Reshaping a minibinder against a Dyadobacter protein

A tyrosine that follows two prolines marks the binding site on the target, a carboxypeptidase regulatory-like domain-containing protein from Dyadobacter. The three rings share a loop, flanked by strands and other loops that offer both nonpolar surface and hydrogen bonding partners.

Target sequence: MLLCSCIEDRTTIIFGRVVDQNQQPVDSIMIVVTGSKSLHAIPLTQTFSGKDGEYQINMDVEKNYVMLNVNIPPYSIGNPKLYTRYKVSKTQKNGQQINTCCFADIGKKTQWDFELGPK

Starting minibinder, 89 residues: GLLYEFVDENNDVRVELYDDGDNLLVKVYWKGETYTFTVDPRAFVNPDVDPDAKDYDIQVQSSDDGDVLLVQVYHIGTDPKYNFFIPRQ

Predicted starting complex, target first:
Amino acid sequence: MLLCSCIEDRTTIIFGRVVDQNQQPVDSIMIVVTGSKSLHAIPLTQTFSGKDGEYQINMDVEKNYVMLNVNIPPYSIGNPKLYTRYKVSKTQKNGQQINTCCFADIGKKTQWDFELGPK
Amino acid sequence: GLLYEFVDENNDVRVELYDDGDNLLVKVYWKGETYTFTVDPRAFVNPDVDPDAKDYDIQVQSSDDGDVLLVQVYHIGTDPKYNFFIPRQ
Repeated sequence: MLLCSCIEDRTTIIFGRVVDQNQQPVDSIMIVVTGSKSLHAIPLTQTFSGKDGEYQINMDVEKNYVMLNVNIPPYSIGNPKLYTRYKVSKTQKNGQQINTCCFADIGKKTQWDFELGPK
Repeated sequence: GLLYEFVDENNDVRVELYDDGDNLLVKVYWKGETYTFTVDPRAFVNPDVDPDAKDYDIQVQSSDDGDVLLVQVYHIGTDPKYNFFIPRQ
């Protein structure tokens, strides 16, 4: 019939929650998405966890990037709670505990949940 | 000399940060292979940061299939300055 009226877009959604080891939400945690090409990776965008610990990043990913990573920088001007109090202790991908972290496929919706423990 | 060592046994990775006088060397030992990156310490320019302090940290991420690694080197008070994307050989 018709050729596809839209090209598969590279719209990517990354979302989840940030909690402490008592499962209490941790707000104001900066989450950064880094895009990889060749042997280099570049921070592309960021957001902050809300009062319920939730975050969501929506982005259109340029075609020269091949992978995305989600991270919570251990220190920066924008993430002082992590620098002074917390480290990431556990992660879940799409509701499943795994020991790997934290790649996200371009063009998909990926849930990454973070548990923070004491430094 | 060796400034920092990070180990993640779950992902079979060890990262060492060396100061060789003129450069920072990031040595990544991952699944039996060694990768070395040279980093200009002047890229961590922040006039409010004491360059002699233990101001580095390292985060490592591995993909689900274990085929790629991301190594991120942080300096206190700055965003990540070096992000090394290492595909498995």

The structures and binding effects described here may be plausible, but all are computed and none is measured.

At the start, binder D57, Q59, Y74 and I76 gather around target P73, P74 and Y75. Binder residues 61 to 64 meet the target loop around C101 and reach target K93, while binder N83 and F85 pair with the backbone of target A41 and L39. Each variant is made from the best design so far and compared with it. All replacements are in the binder, and target residues are always labelled as such.

The first variant replaces H with Y at position 75, in strand 6. Predicted binding is essentially unchanged. The histidine only grazes target Y75, and the tyrosine finds no lasting partner, so the larger ring appears to have little to work with. The starting design is kept.

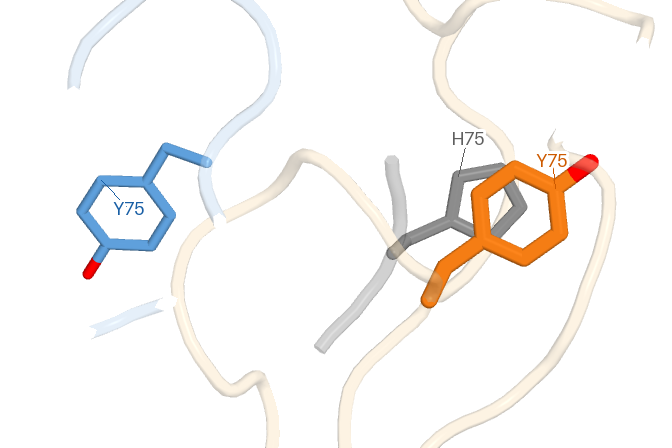
H to Y at position 75 near target Y75, with the old side chain gray, the new one orange and the target blue. Each close-up shows one of several predicted models, with close polar atoms joined by dashes; the description keeps to bonds found in a majority of the models.

Next comes I to A at position 76, in a loop, and predicted binding is greatly improved. The isoleucine rests against target Y75 and Y83, whereas alanine just brushes target S76 and Y83. D55 gains a hydrogen bond to target Y83, N11 gains one to the backbone of target N99, and V68 meets target M67, although strand 7 loses backbone pairing. Removing a branched side chain may let the binder settle more comfortably. This becomes the best design so far.

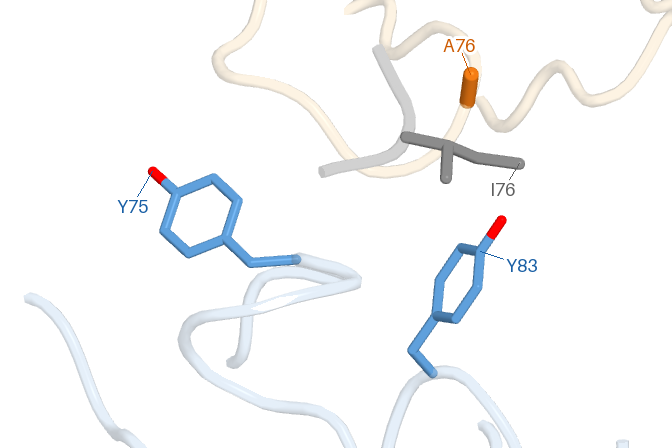
I to A at position 76, with target Y75 and Y83.

A variant combines N to D at position 10, Q to S at 61, Y to F at 74 and D to L at 79. It is a much poorer predicted binder and cannot be placed reliably on the target. Beforehand, N10 touches target N99, Q61 bonds to target N69, V70 and C102, Y74 bonds to target N71, and D79 lies against target Y75. With so many contacts altered, no single replacement can be blamed.

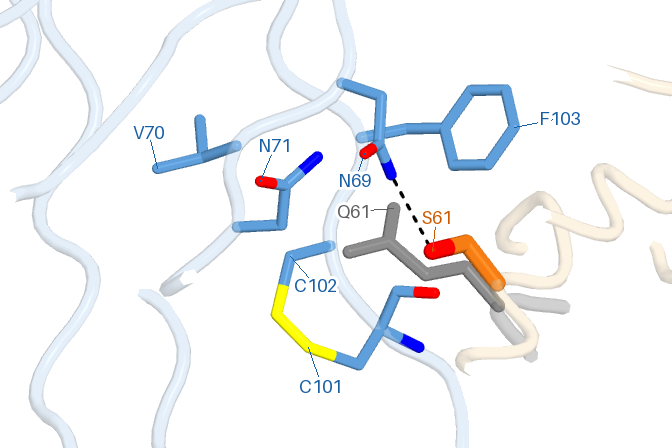
Q to S at position 61, with target N69, V70, N71 and C101 to F103.

With D to W at loop position 64, predicted binding is sharply reduced. The aspartate forms a salt bridge with target K93 and a hydrogen bond with target T100. A bulky, neutral indole cannot reproduce that charge pairing, which may be why no convincing complex emerges.

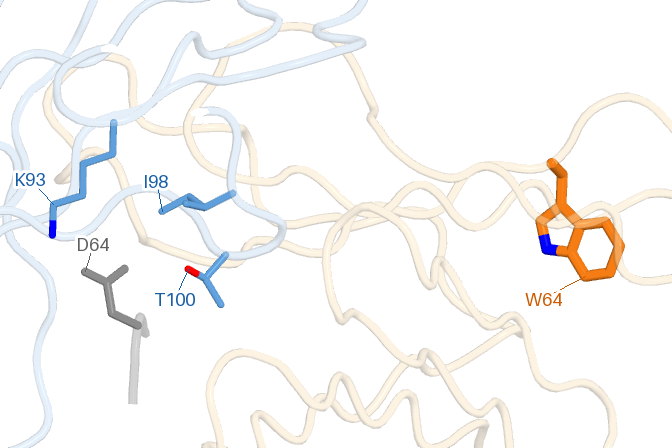
D to W at position 64, overlaid on the earlier pose, with target K93, I98 and T100.

Taken alone, Y to F at position 74 in strand 6 leaves predicted binding about the same. The hydrogen bond to target N71 goes with the hydroxyl, but the ring still lies on target P73, P74 and Y75. Ring packing, which suits proline well, seems to be the main contribution. The best design so far retains Y74.

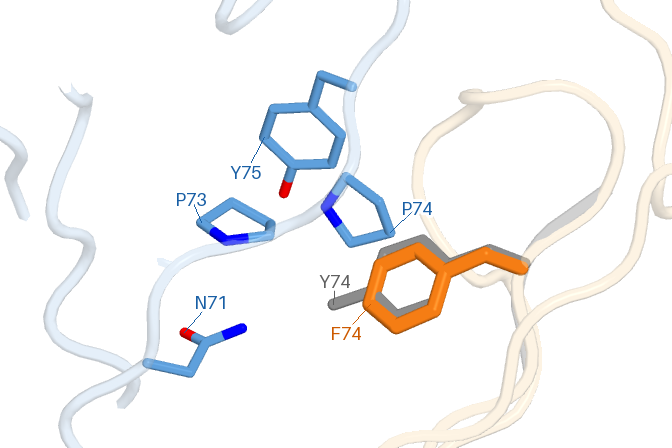
Y to F at position 74, with target N71, P73, P74 and Y75.

P to R at position 80, in strand 7, gives a poorer predicted binder. Either residue only skims target Y75. A76 and D79 gain hydrogen bonds to target S76, but G77 loses its own, and N10 and N11 part from target N99. The cost looks indirect, perhaps arising from the loss of proline's backbone restraint.

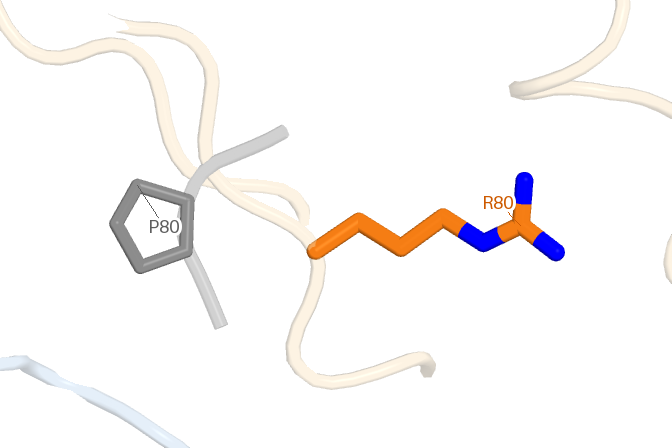
P to R at position 80, with the old binder overlaid on the new pose.

D to L at position 79, its neighbour in the strand, also reduces predicted binding. The aspartate lies against target Y75, while leucine meets target V32 instead. T78 and P80 find new partners, but the links to target N99 and the bond from D55 to target Y83 disappear. The new nonpolar contact may draw the binder out of its earlier position.

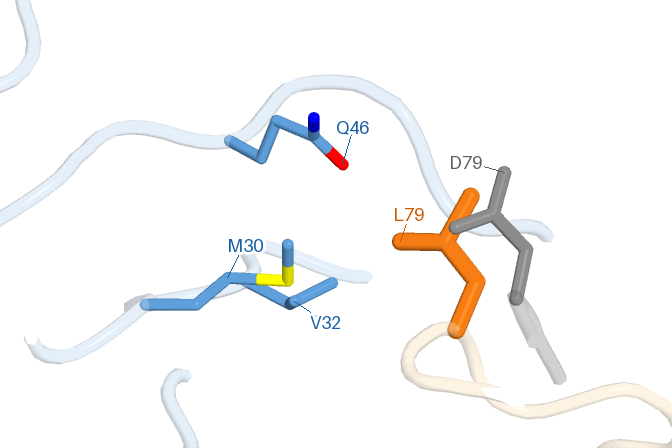
D to L at position 79, with the old binder overlaid on the new pose beside target M30, V32 and Q46.

G to F at loop position 77 makes a far poorer predicted binder. Glycine shares a backbone hydrogen bond with target S76, and phenylalanine trades it for contact with target Y83. Glycine can adopt backbone shapes that other residues resist, and this loop may need one.

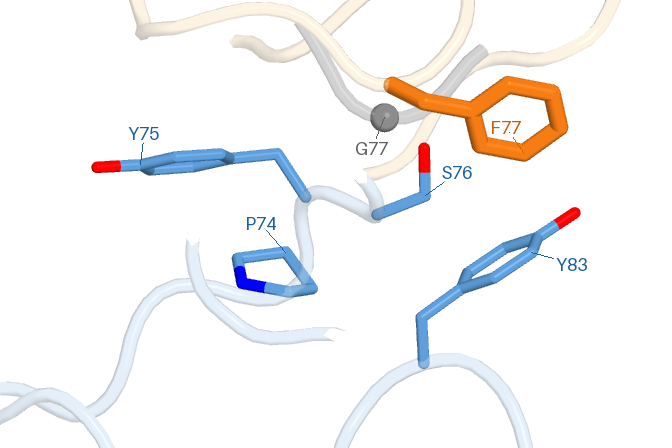
G to F at position 77, with target P74, Y75, S76 and Y83.

After S to I at position 62, in strand 5, predicted binding is greatly reduced. The serine backbone bonds to that of target C101, which isoleucine hardly reaches. Links to target N99 and Y83 are lost too. A side chain that branches so near the backbone may disturb the close approach that pairing requires.

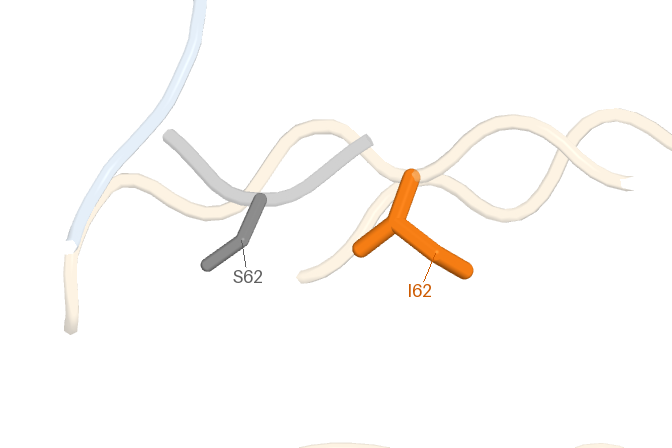
S to I at position 62, with the old binder overlaid on the new pose.

The next variant carries D to L at position 55, D to R at 64, L to Q at 70 and Y to F at 74. It is a much poorer predicted binder, with no dependable bound arrangement. It removes the groups that bond to target Y83 and N71, changes the leucine against target N69, and puts a positive charge where D64 pairs with target K93. Repulsion is plausible, but this variant does not isolate it.

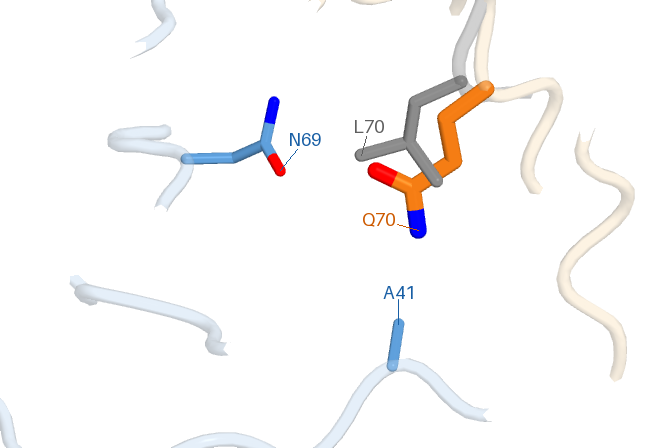
L to Q at position 70, overlaid on the earlier pose, with target A41 and N69.

D to F at position 64 reduces predicted binding severely, leaving the binder's placement uncertain. Phenylalanine offers neither a charge for target K93 nor a hydrogen bonding group for target T100. As with tryptophan, losing the carboxylate is the likely problem.

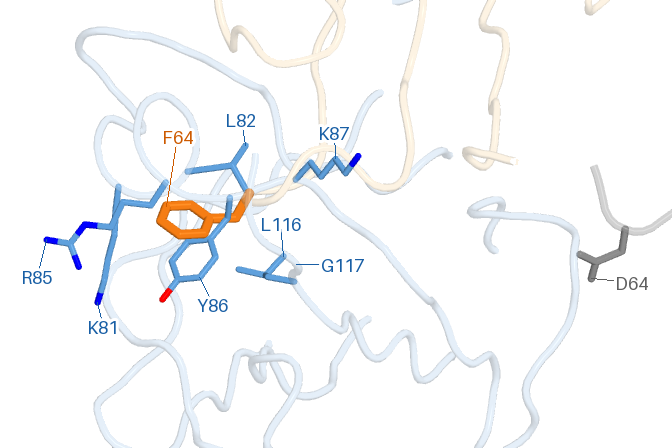
D to F at position 64, overlaid on the earlier pose, with target residues including K81, R85, Y86 and K87.

S to R at position 62 yields a poorer predicted binder. Arginine keeps the backbone bond to target C101, though N10 and N11 again lose target N99. That surviving bond may explain why the penalty is milder than for isoleucine. Small serine fares better than either.

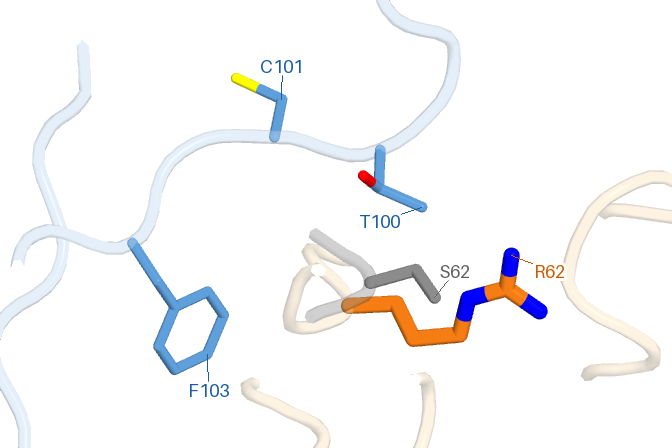
S to R at position 62, with target T100, C101 and F103.

With G to D at position 77, predicted binding is reduced. Aspartate touches target S76 without glycine's backbone bond, and Q59 and Y74 both lose hydrogen bonds to target N71. An aromatic and an acidic side chain both cost the same backbone bond, which suggests a preference for glycine itself.

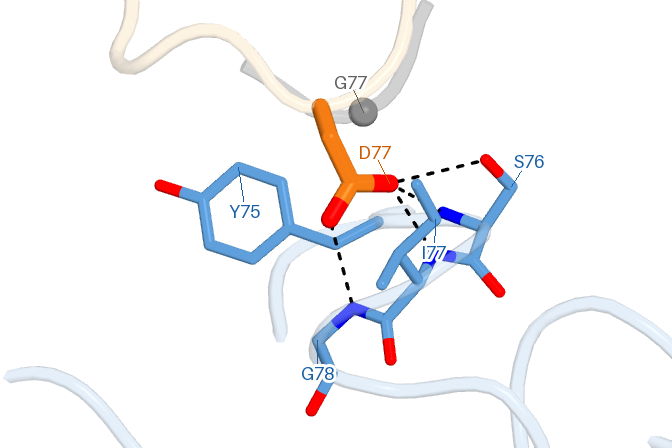
G to D at position 77, with the old binder overlaid on the new pose beside target Y75 to G78.

Another variant joins N to H at position 11, G to S at 77, P to L at 80 and F to R at 85. Predicted binding is greatly reduced, and the complex cannot be modelled with confidence. Previously, N11 and G77 bond to the backbone of target N99 and S76, P80 grazes target Y75, and F85 sits among target S36, A41 and M67. Losing the glycine or charging a largely nonpolar contact could each contribute.

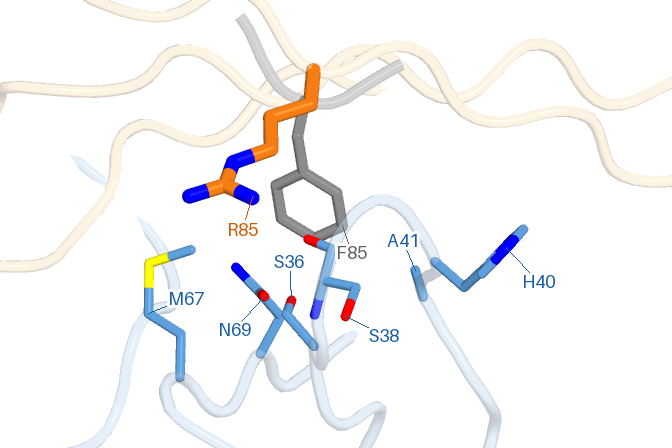
F to R at position 85, overlaid on the earlier pose, with target residues including S36, A41 and M67.

D to Y at position 64 gives a much poorer predicted binder, again with no trustworthy placement. Tyrosine has a hydroxyl that can hydrogen bond, but it sits at the end of a large, neutral ring. It is apparently no substitute for the short, charged group that links target K93 and T100.

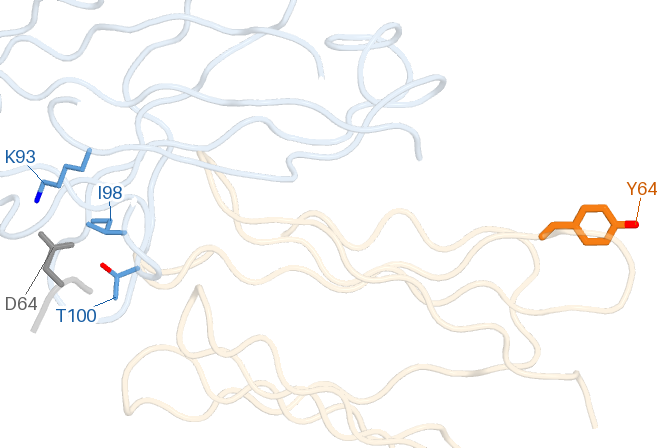
D to Y at position 64, overlaid on the earlier pose, with target K93, I98 and T100.

D to E at position 8, D to L at 55, L to F at 70 and N to R at 83 together make a far poorer predicted binder. F70 adds target A41 and F103 to its contact with target N69, and R83 extends from target A41 to P43. However, position 8 loses its faint contact with target N99, L55 cannot hydrogen bond to target Y83, and Q61 loses its bond to target C102. The extra packing apparently fails to compensate, though the individual effects are unresolved.

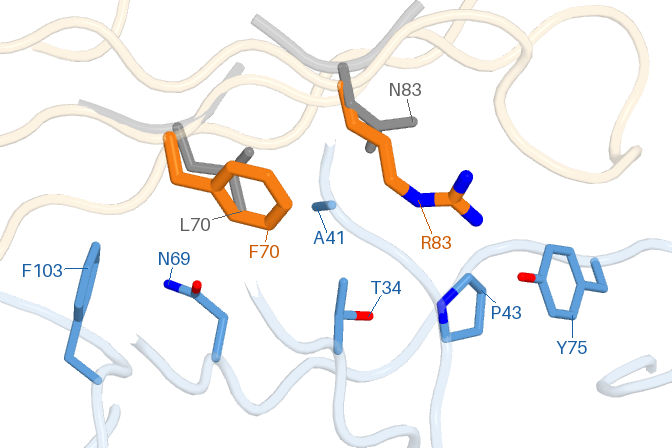
L to F at position 70 and N to R at 83, with target T34, A41, P43, N69, Y75 and F103.

A further variant combines Q to S at position 61, P to R at 80, K to S at 81 and F to L at 85. Predicted binding is improved. In strand 5, S61 trades the glutamine's hydrogen bonds for one to the backbone of target C101 and rests against target F103. In strand 7, R80 only skims target Y75, as proline does, but S81 hydrogen bonds to it where lysine has no stable partner. L85 stays against target S36 and M67, leaves target A41, and pairs with the backbone of target L39. Elsewhere, A76 takes over from G77 in bonding to target S76, and N11 loses its bond to target N99.

Since R80 alone reduces predicted binding, the gain presumably comes from the other replacements or from the combination. All four are carried forward in the new best design so far.

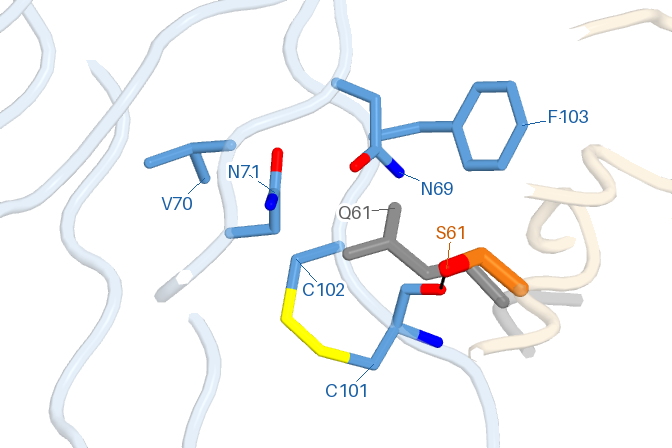
Q to S at position 61, with target N69 to N71 and C101 to F103.

With D to W at position 55, S to V at 63, L to T at 70 and Y to N at 82, predicted binding is sharply reduced and no reliable complex is found. Before these changes, D55 bonds to target Y83, S63 brushes target T100 and F103, L70 lies against target N69 and F103, and Y82 meets target H40. Crowding in the loops and lost packing in the strands are both possible causes.

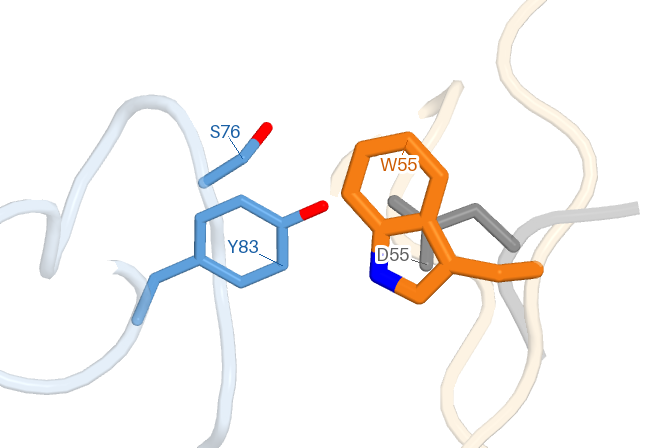
D to W at position 55, overlaid on the earlier pose, with target S76 and Y83.

F to R at position 84, in strand 7, makes a better predicted binder. Phenylalanine has only glancing contact with target L39, H40 and A41, whereas arginine settles against target L39, and neighbouring L85 now reaches target F103. No salt bridge appears, so the benefit may come from a flexible side chain fitting better than a rigid ring. The replacement is kept.

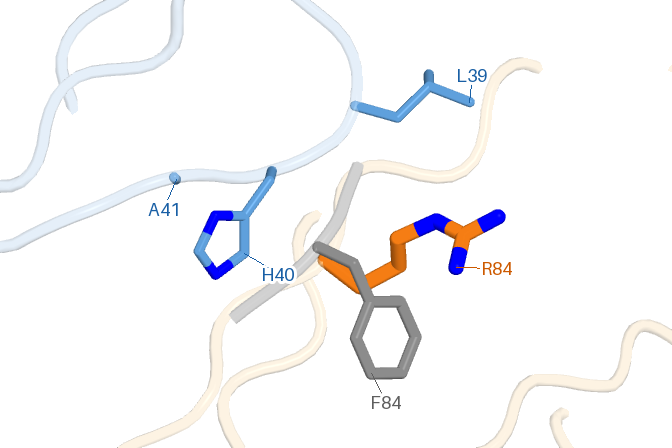
F to R at position 84, with target L39, H40 and A41.

This last variant is the best design overall and a far better predicted binder than the start. It carries Q to S at position 61, I to A at 76, P to R at 80, K to S at 81, F to R at 84 and F to L at 85.

Final sequence: GLLYEFVDENNDVRVELYDDGDNLLVKVYWKGETYTFTVDPRAFVNPDVDPDAKDYDIQVSSSDDGDVLLVQVYHAGTDRSYNRLIPRQ

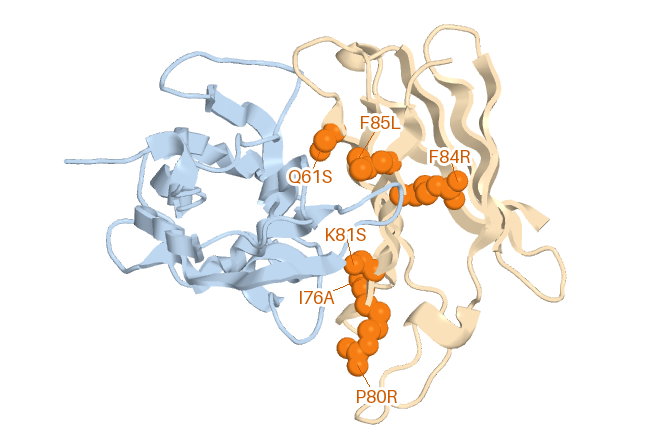
The final complex, with the target pale blue, the binder pale orange and the side chains that differ from the start as orange spheres.

The predictions favor a binder that holds three parts of this target. Around target P73 to S76, they favor an aromatic ring at position 74, where tyrosine and phenylalanine do about equally well, followed by a compact loop with A76 and G77. Short polar residues surround this contact: D79 bonds to the target loop's backbone, S81 to target Y75, and D55 to target Y83. Around target K93 and C101, they favor the negative charge of D64 and a small residue at position 62, with L70 lying against target N69 and F103. Along target L39 to A41, they favor backbone pairing through N83 and L85, with arginine preferred to phenylalanine between them. S61, R80, S81 and L85 are supported only as a set.

The predictions argue against aromatic residues at position 64, isoleucine at 62 or 76, arginine at 62, leucine at 79, and giving up the glycine at 77. Added bulk seldom helps at this site, where the modelled gains mostly accompany smaller side chains and well placed hydrogen bonds.